# Side-chain swaps in a minibinder for a xylose isomerase domain protein

The target is the xylose isomerase domain-containing protein TIM barrel from Eubacteriales.

Target sequence: MIYFSQLLETAQIEKLLKRYPVGLEVISFGIGEVLDDVEHSISYYQKEFASFKDNTPLAFHGPFLDLQPGSCDGKVRSLTKERFTASYKAAQAFGSKDMIFHTGYLPNVYIDKYWLENVAAFWKEFLEDKSKECMFYIENVLDTDWELLKEIVDRVNQPNLKACLDIGHVNAYSHKTVEEWIKVLGQRIGYVHLHNNDGTRDAHKGLEHGTLPIESILQQLKHYAPHAKWSLEIGDEKMLEESLQWLIKKY

Starting minibinder sequence: MDYRKLSSPELREIAPRLLSRWKEEGLSPSVAFGKLIRFFRRRIGRLSVRHRAVLARAFLRVFNIP

A model of the two together, with the target as the first chain:
């Protein structure tokens, strides 16, 4: 199943959803100011999305800015859980069964061992009262290596918690190749953010506009993570549509 | 300009300009968005759900995140 991220105006999103057999990754409920009044925000976006085709698949990106599930500060972890829960409430209101959250990892800020213990405990606790039909995907952002993400998935050890692999973040921030990330994570990958860059910054360009060998990467994803969903995380309308056409034609 | 009368189209025009300027000045996404919220709160007062939705969308587009 192919998605694209909510990075355009709703009218442009509706046009693409009518033209292509794809879903939308909703990002608006990842912003704290939207979540501050989640009930009215749900009503607002129910109206905003009302013209979408019936049964349009929706995934939800959870909040991330200034949040830290691995914090050494219990009040920070508690606030993080509160914000994640508000976003989950919004996802449930839209019938979404797929949510994406960041690892929260910050290089050179935490002692990796203790950060990992806190993140794993956070997710075990968070999942206790959530629908088992809702999938939670933990995404690499600034993570320089796959090891901590692999450990989160393995230590939490729940069928509804998997990885979201962002291949553009790997290209920009990791010293390991995307191919190695795919091979090692394997079926831990349930969701993938697709975009390209030149390896020097997180530019979110179209699939054919960067240094990542996209066709090879997609073949490896089909081999090592055949059940993973794909989402185009591209903010330029022309590059997004070009990438959708390219992707749907080939897959 | 009387910001208390801003429509959604006007917010969609102004917010990305401010955010783009602050991004070019090197402000982090968190600082830039906080600054954006403060800017409009001081001028509009209480931000409606519609205001917050428009500002959040502008932020996501300018910073290309998550």
């Amino acid at each position: 199943m192919i998605y694209f991220s909510q990075l355009l105006e709703t009218a442009q999103i509706e046009k693409l959803l009518k033209r292509y057999p794809v879903g939308l990754e909703v990002i608006s409920f990842g912003i704290g100011e939207v979540l501050d009044d989640v009930e009215h925000s749900i009503s607002y976006y129910q109206k905003e999305f009302a013209s979408f085709k019936d049964n349009t698949p929706l995934a939800f990106h959870g909040p991330f800015l200034d949040l830290q599930p691995g914090s050494c500060d219990g009040k920070v972890r508690s606030l993080t859980k509160e914000r994640f829960t508000a976003s989950y409430k919004a996802a449930q209101a839209f019938g979404s069964k797929d949510m994406i959250f960041h690892t929260g990892y910050l290089p050179n800020v935490y002692i990796d061992k203790y950060w990992l213990e806190n993140v794993a405990a956070f997710w075990k606790e968070f999942l206790e009262d959530k629908s088992k039909e809702c999938m939670f995907y933990i995404e690499n952002v600034l993570d320089t290596d796959w090891e901590l993400l692999k450990e989160i998935v393995d230590r939490v050890n729940q069928p509804n918690l998997k990885a979201c692999l962002d291949i553009g973040h790997v290209n920009a921030y990791s010293h390991k190749t995307v191919e190695e990330w795919i091979k090692v994570l394997g079926q831990r990958i349930g969701y993938v953010h697709l975009h390209n860059n030149d390896g020097t910054r997180d530019a979110h360009k179209g699939l054919e506009h960067g240094t990542l060998p996209i066709e090879s990467i997609l073949q490896q994803l089909k081999h090592y993570a055949p059940h993973a969903k794909w989402s185009l995380e591209i903010g330029d309308e022309k590059m997004l549509e070009e990438s959708l056409q390219w992707l749907i034609k080939k897959y | 300009m009387d910001y208390r009368k801003l429509s959604s189209p006007e917010l969609r025009e102004i917010a990305p300009r401010l955010l783009s300027r602050w991004k070019e000045e090197g402000l982090s996404p968190s600082v830039a968005f906080g600054k954006l919220i403060r800017f409009f709160r001081r001028r509009i007062g209480r931000l409606s759900v519609r205001h917050r939705a428009v500002l959040a969308r502008a932020f996501l587009r300018v910073f290309n995140i998550p």

All structures and binding effects described here are computational predictions, not experimental measurements.

## 1. Leu60→Ser

In the starting design, Leu60 of binder helix 3 rests against target Ile27 and Ile31. In the prediction, the Leu60→Ser swap seems to do little to binding.

The small, polar serine only grazes target Leu7, Ile27 and Ile31, while binder Pro66 gains a contact with target Glu233. The leucine's bulk appears dispensable here. The starting design remains the current lead.

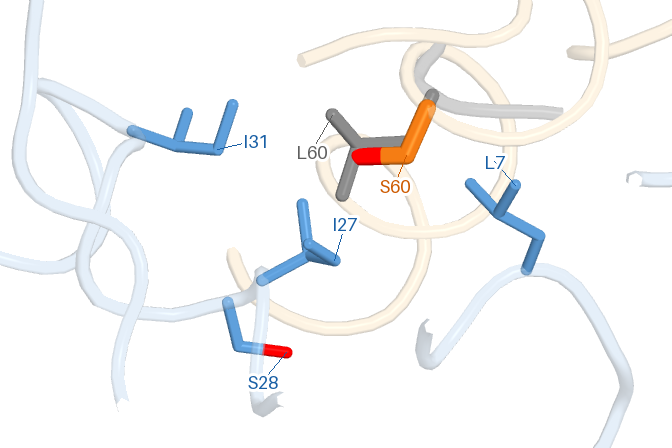
Leu60→Ser, with the old side chain in gray, the new one in orange, and target Leu7, Ile27, Ser28 and Ile31 in blue. These views use one predicted model apiece and draw its polar contacts as dashes; the text follows the consensus of the predictions, so the two can differ.

## 2. Asn64→His + Pro66→Asn

Both swaps lie in the binder's C-terminal loop. Asn64 touches target His204 and donates or accepts a backbone hydrogen bond there, while Pro66 meets target Ile27, His61 and Phe64. If both are made, predicted binding is likely to be comparable.

His64 keeps both links to target His204, and Asn66 retains only target His61. Binder Leu60 reaches target Phe64, and binder Arg61 hydrogen-bonds to the backbone of target Leu7, which may offset the loss. Neither swap is kept.

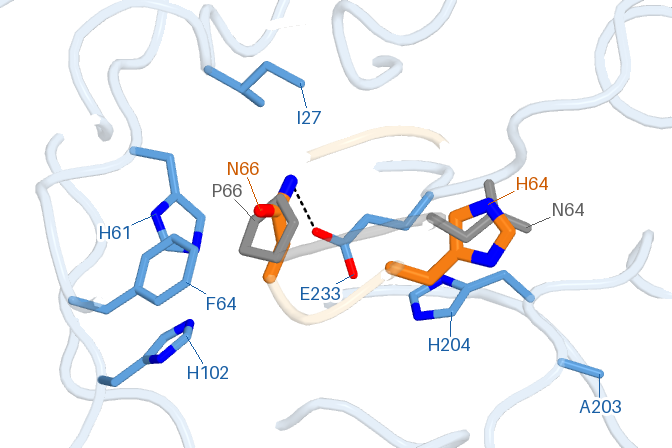
Asn64→His + Pro66→Asn beside target Ile27, His61, Phe64 and His204.

## 3. Val49→Lys + Pro66→Asn

Binder Val49, in helix 3, lies against target His40 and Tyr44, and binder Pro66 against target Ile27, His61 and Phe64. This variant's modelled engagement with the target fades sharply.

No reliable bound arrangement emerges, and the current lead stands. Since Asn66 is tolerated in variant 2, suspicion falls on the long, charged lysine, which may fit poorly against the target's aromatic rings.

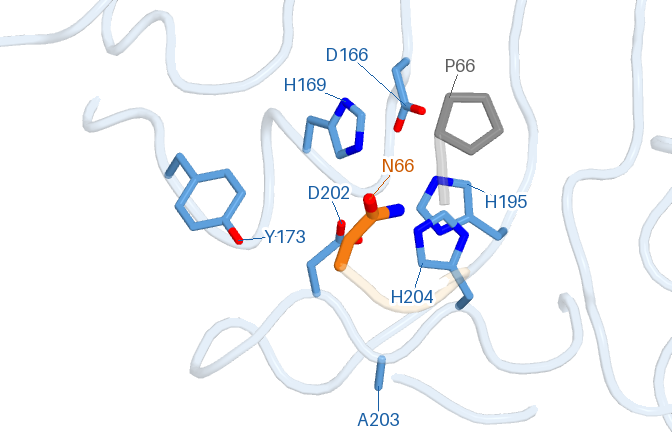
Pro66→Asn, with the variant overlaid on the earlier design's pose, near target Asp166, His169 and His204.

## 4. Phe33→Pro + Ile37→Phe

In binder helix 2, Phe33 covers target Ile31 and Glu33, and Ile37 leans on the same glutamate. After these swaps, computed binding deteriorates greatly.

The model cannot place this binder with confidence, and the pair is dropped. Proline removes an aromatic face and may disrupt the helix, while phenylalanine at 37 may crowd the interface. Either could be responsible.

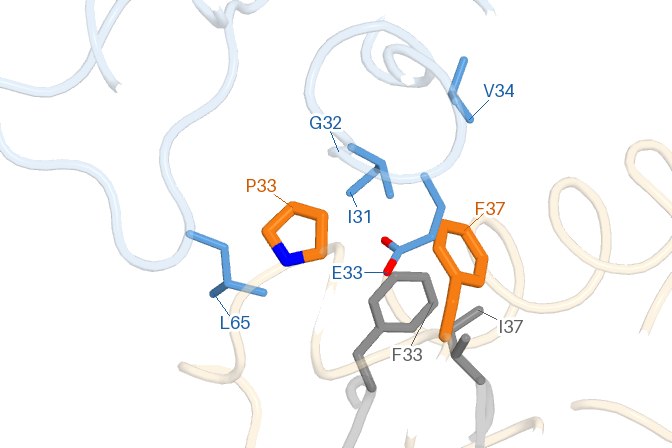
Phe33→Pro + Ile37→Phe, superimposed on the earlier design's pose, with target Ile31, Glu33, Val34 and Leu65.

## 5. Ala56→Tyr + Asn64→His

Binder Ala56, in helix 3, sets its methyl group against target Ile31, and binder Asn64 contacts target His204. If these swaps are introduced, the predicted verdict for binding is impairment.

The bound geometry is uncertain, and the current lead is unchanged. Histidine at 64 is tolerated in variant 2, so the likelier cause is a tyrosine ring too large for the alanine's space.

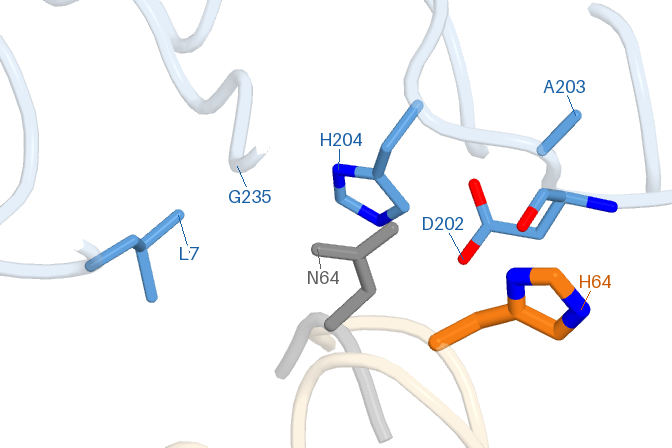
Asn64→His near target Leu7, Asp202, Ala203 and His204.

## 6. Ile37→Met + Leu60→Lys

Binder Ile37 touches target Glu33, while binder Leu60 sits on target Ile27 and Ile31. The double swap seems to hurt predicted binding badly.

No dependable complex is obtained, and the variant is set aside. Serine is acceptable at 60, so losing leucine is an unlikely explanation. Burying a lysine charge between two isoleucines is more plausible, although this pair does not separate it from the methionine.

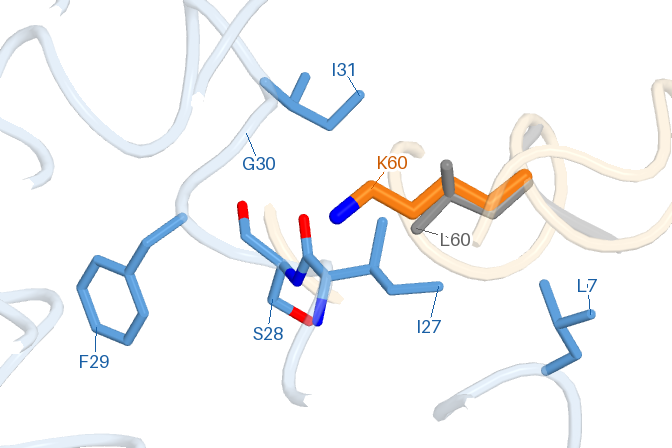
Leu60→Lys, overlaid on the earlier design's pose, with target Leu7, Ile27 and Ile31.

## 7. Phe59→Leu

Phe59, in binder helix 3, spans target Ile31 and Leu65. If it becomes leucine, binding is expected to be about the same.

Leucine only brushes those residues, and binder Arg52 loses its packing with target Glu33 and its salt bridge to target Asp37. The contacts do not explain why these losses cost so little. The current lead keeps Phe59.

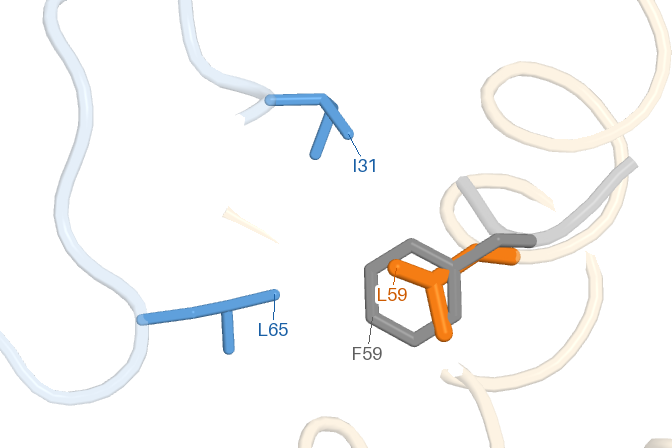
Phe59→Leu opposite target Ile31 and Leu65.

## 8. Ile65→Pro + Pro66→Ile

At the binder's tip, Ile65 touches target Phe64, and Pro66 touches target Ile27, His61 and Phe64. With the two exchanged, predicted engagement with the target intensifies greatly.

Both positions keep their partners, and Ile66 adds packing with target Glu233 and a backbone hydrogen bond to target His169. Binder Phe33 reaches target Leu65, and binder Arg61 bonds to the backbone of target Leu7. Binder Arg57 trades its salt bridge with target Glu9 for contact with target Gln6.

Proline may stiffen the loop so that the terminal isoleucine settles against the target, but neither swap is tested alone. This variant becomes the current lead.

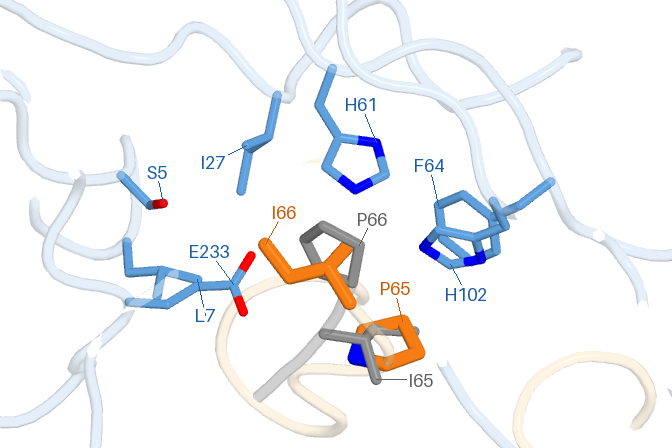
Ile65→Pro + Pro66→Ile among target Ile27, His61, Phe64 and Glu233.

## 9. Arg57→Tyr + Arg61→Met

In binder helix 3, Arg57 contacts target Gln6 and hydrogen-bonds to the backbone of target Leu8. Arg61 bonds to the backbone of target Leu7 and forms a salt bridge with target Glu9. After both are replaced, modelled binding deteriorates severely.

The binder has no trustworthy placement, and the current lead stays. Removing two positive hydrogen-bond donors probably leaves this target loop's carbonyls and glutamate poorly matched.

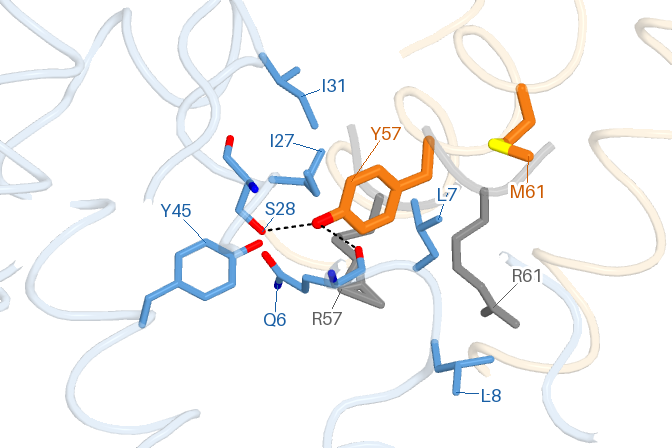
Arg57→Tyr + Arg61→Met with target Gln6, Leu7, Leu8 and Tyr45.

## 10. Asn64→His + Pro65→Val

In the current lead's terminal loop, Asn64 touches target Leu7 and His204, and Pro65 rests on target Phe64. If these swaps are introduced, the computed verdict is a large impairment of binding.

His64 loses target Leu7 but makes a backbone hydrogen bond to target His204, and Val65 still meets target Phe64. Binder Arg57 leaves target Gln6 and Leu8 to pair with target Glu9. With contacts both gained and lost, the size of the drop is hard to explain. Losing proline's rigidity is a plausible cause, given that His64 is tolerated in variant 2. Neither swap is retained.

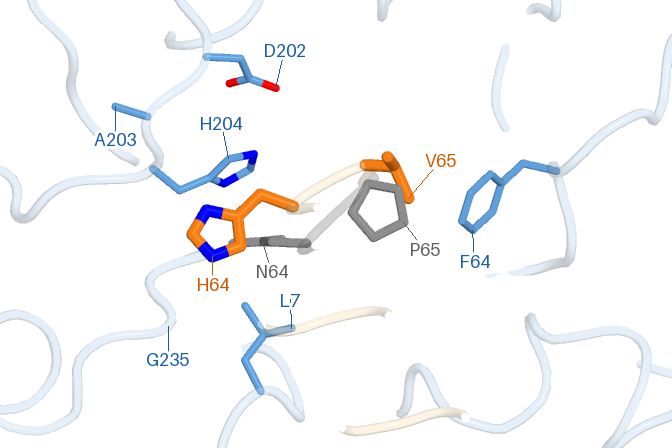
Asn64→His + Pro65→Val beside target Leu7, Phe64 and His204.

## 11. Pro16→Glu

Pro16, in binder helix 1, has no lasting contact with the target. The Pro16→Glu swap seems to help predicted binding.

Glu16 comes near the like charge of target Glu9, which does not explain a gain. The benefit may be indirect, since glutamate suits a helix better than proline. Binder Arg12 now packs against target Glu9 and binder Arg41 forms a salt bridge with target Glu33, although binder Arg61 loses its bond to target Leu7 and its packing with target Glu9. This variant becomes the current lead.

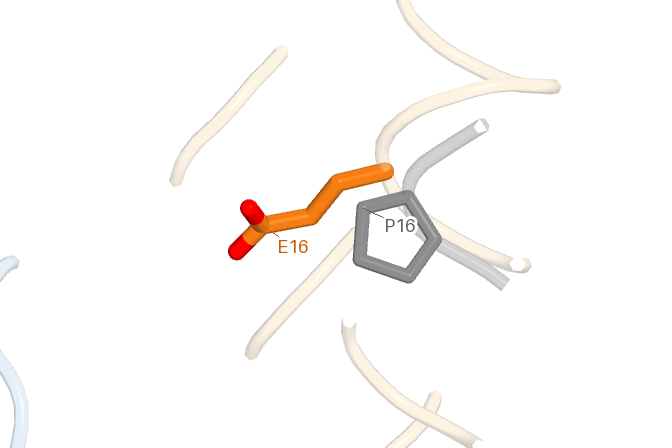
Pro16→Glu, with no target residue near enough to be drawn.

## 12. Arg57→Val + Asn64→Thr

Binder Arg57 holds target Gln6 and the Leu8 backbone, while binder Asn64 contacts target Leu7 and His204. If both swaps are made, binding is predicted to be poorer.

Thr64 keeps target His204 but loses target Leu7. Val57 merely skims the surface, and binder Arg61 loses its salt bridge to target Glu9 while regaining its bond to target Leu7. Valine's short side chain cannot donate a hydrogen bond, which probably contributes. The current lead stands.

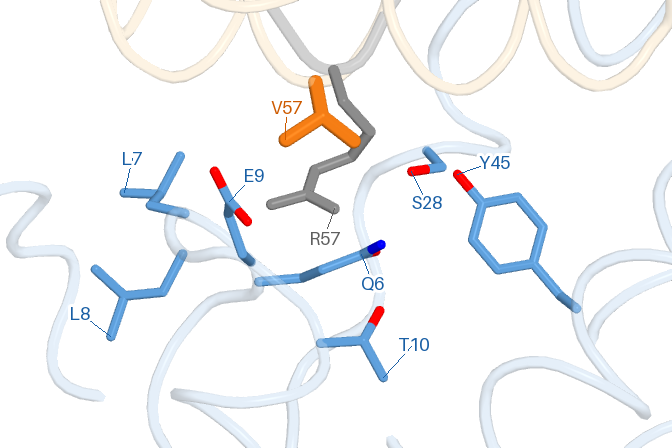
Arg57→Val facing target Gln6, Leu8, Ser28 and Tyr45.

## 13. Arg52→His + Ile66→His

Arg52, in binder helix 3, lies along target Glu33, bonds to its backbone and forms a salt bridge with target Asp37. Binder Ile66 nestles among target Ile27, His61, Phe64 and Glu233. This variant's computed engagement with the target fades steeply.

His52 keeps only the packing, and binder Ile37 and Arg41 both release target Glu33. His66 gains hydrogen bonds to target His169 and Glu233 but loses target Ile27. The new bonds apparently fail to repay these losses, though each swap's share is unknown. Both are discarded.

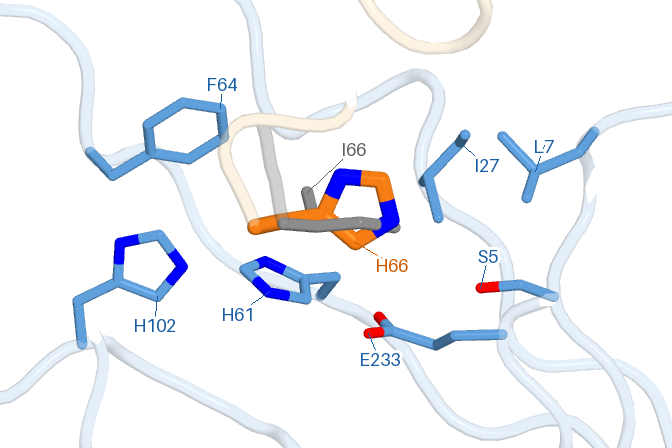
Ile66→His amid target Ile27, His61, Phe64 and Glu233.

## 14. Ile66→Tyr

Here only binder Ile66 changes, at its seat on target Ile27, His61, Phe64 and Glu233. After the swap, predicted binding deteriorates.

Tyrosine keeps these partners and adds a backbone hydrogen bond to target His169. However, binder Phe33, Leu60 and Arg61 lose links to target Leu65, Phe64 and Glu9, respectively. The larger ring may shift the rest of the binder, so Ile66 stays.

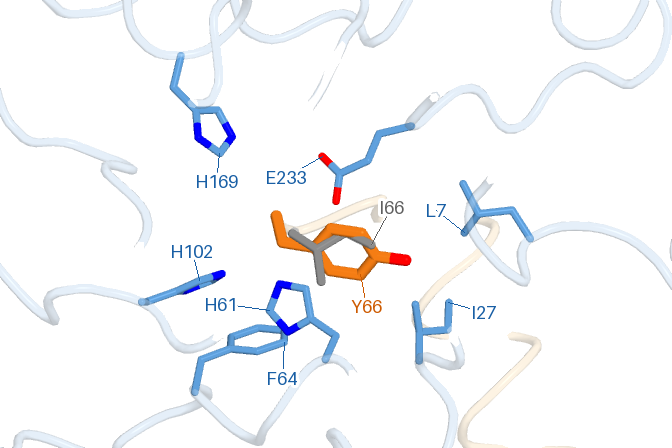
Ile66→Tyr with target Ile27, His61, Phe64, His169 and Glu233.

## 15. Ile37→Met + Arg57→Lys

Binder Ile37 leans on target Glu33, and binder Arg57 engages target Gln6 and the Leu8 backbone. If these swaps are introduced, the predicted verdict for binding is improvement.

Met37 preserves its contact. Lys57 keeps both of arginine's interactions and adds target Leu7, whose backbone again bonds to binder Arg61. A slimmer, still positive donor may fit this loop better, although methionine could also contribute. Both swaps enter the current lead.

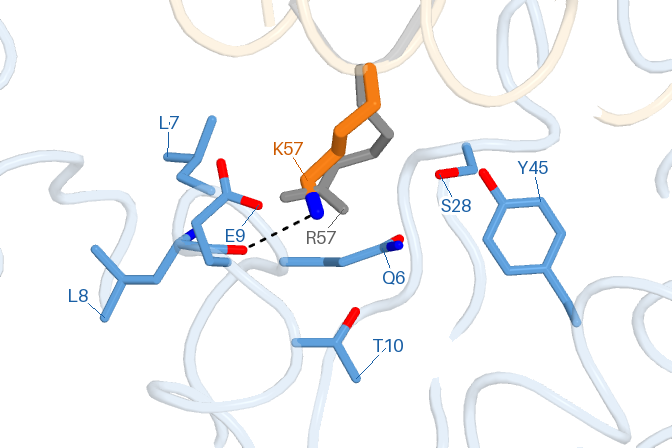
Arg57→Lys alongside target Gln6, Leu7, Leu8 and Glu9.

## The resulting design and the target's preferences

Variant 15 is the best overall, with far better predicted binding than the start and a confidently modelled interface. It carries Pro16→Glu + Ile37→Met + Arg57→Lys + Ile65→Pro + Pro66→Ile.

Final sequence: MDYRKLSSPELREIAERLLSRWKEEGLSPSVAFGKLMRFFRRRIGRLSVRHRAVLAKAFLRVFNPI

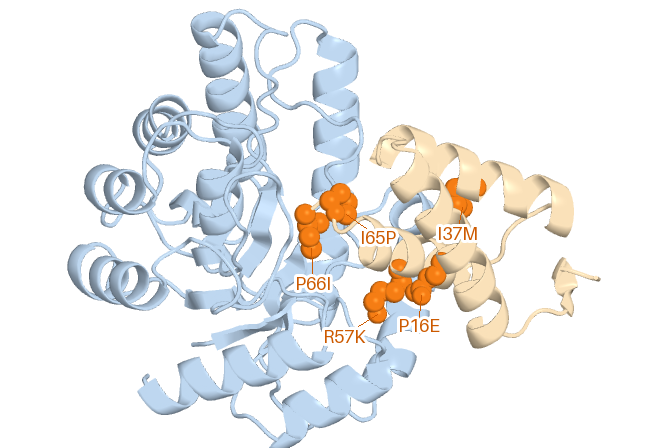
The whole final complex, with the target in pale blue, the binder in pale orange and side chains that differ from the start as orange spheres.

The predictions favor a binder whose helix 3 presents compact nonpolar residues, Val49, Ala53 and Ala56, to target His40, Tyr44, Tyr45 and Ile31, supported by binder Phe33 and Met37 in helix 2. Binder positions 59 and 60 each tolerate a smaller side chain.

Around this core, they favor long, positive side chains: binder Lys57 and Arg61 for the target's Gln6 to Glu9 loop, and binder Arg41 and Arg52 near target Glu33. They also favor a Pro65–Ile66 ending against target Ile27, His61 and Phe64, and glutamate over proline at binder position 16.

They disfavor tyrosine at binder position 66. On the less certain evidence of paired swaps, they also argue against lysine at 49 or 60, a bulky ring at 56, proline at 33, losing Pro65, and removing the positive donors at 52, 57 and 61.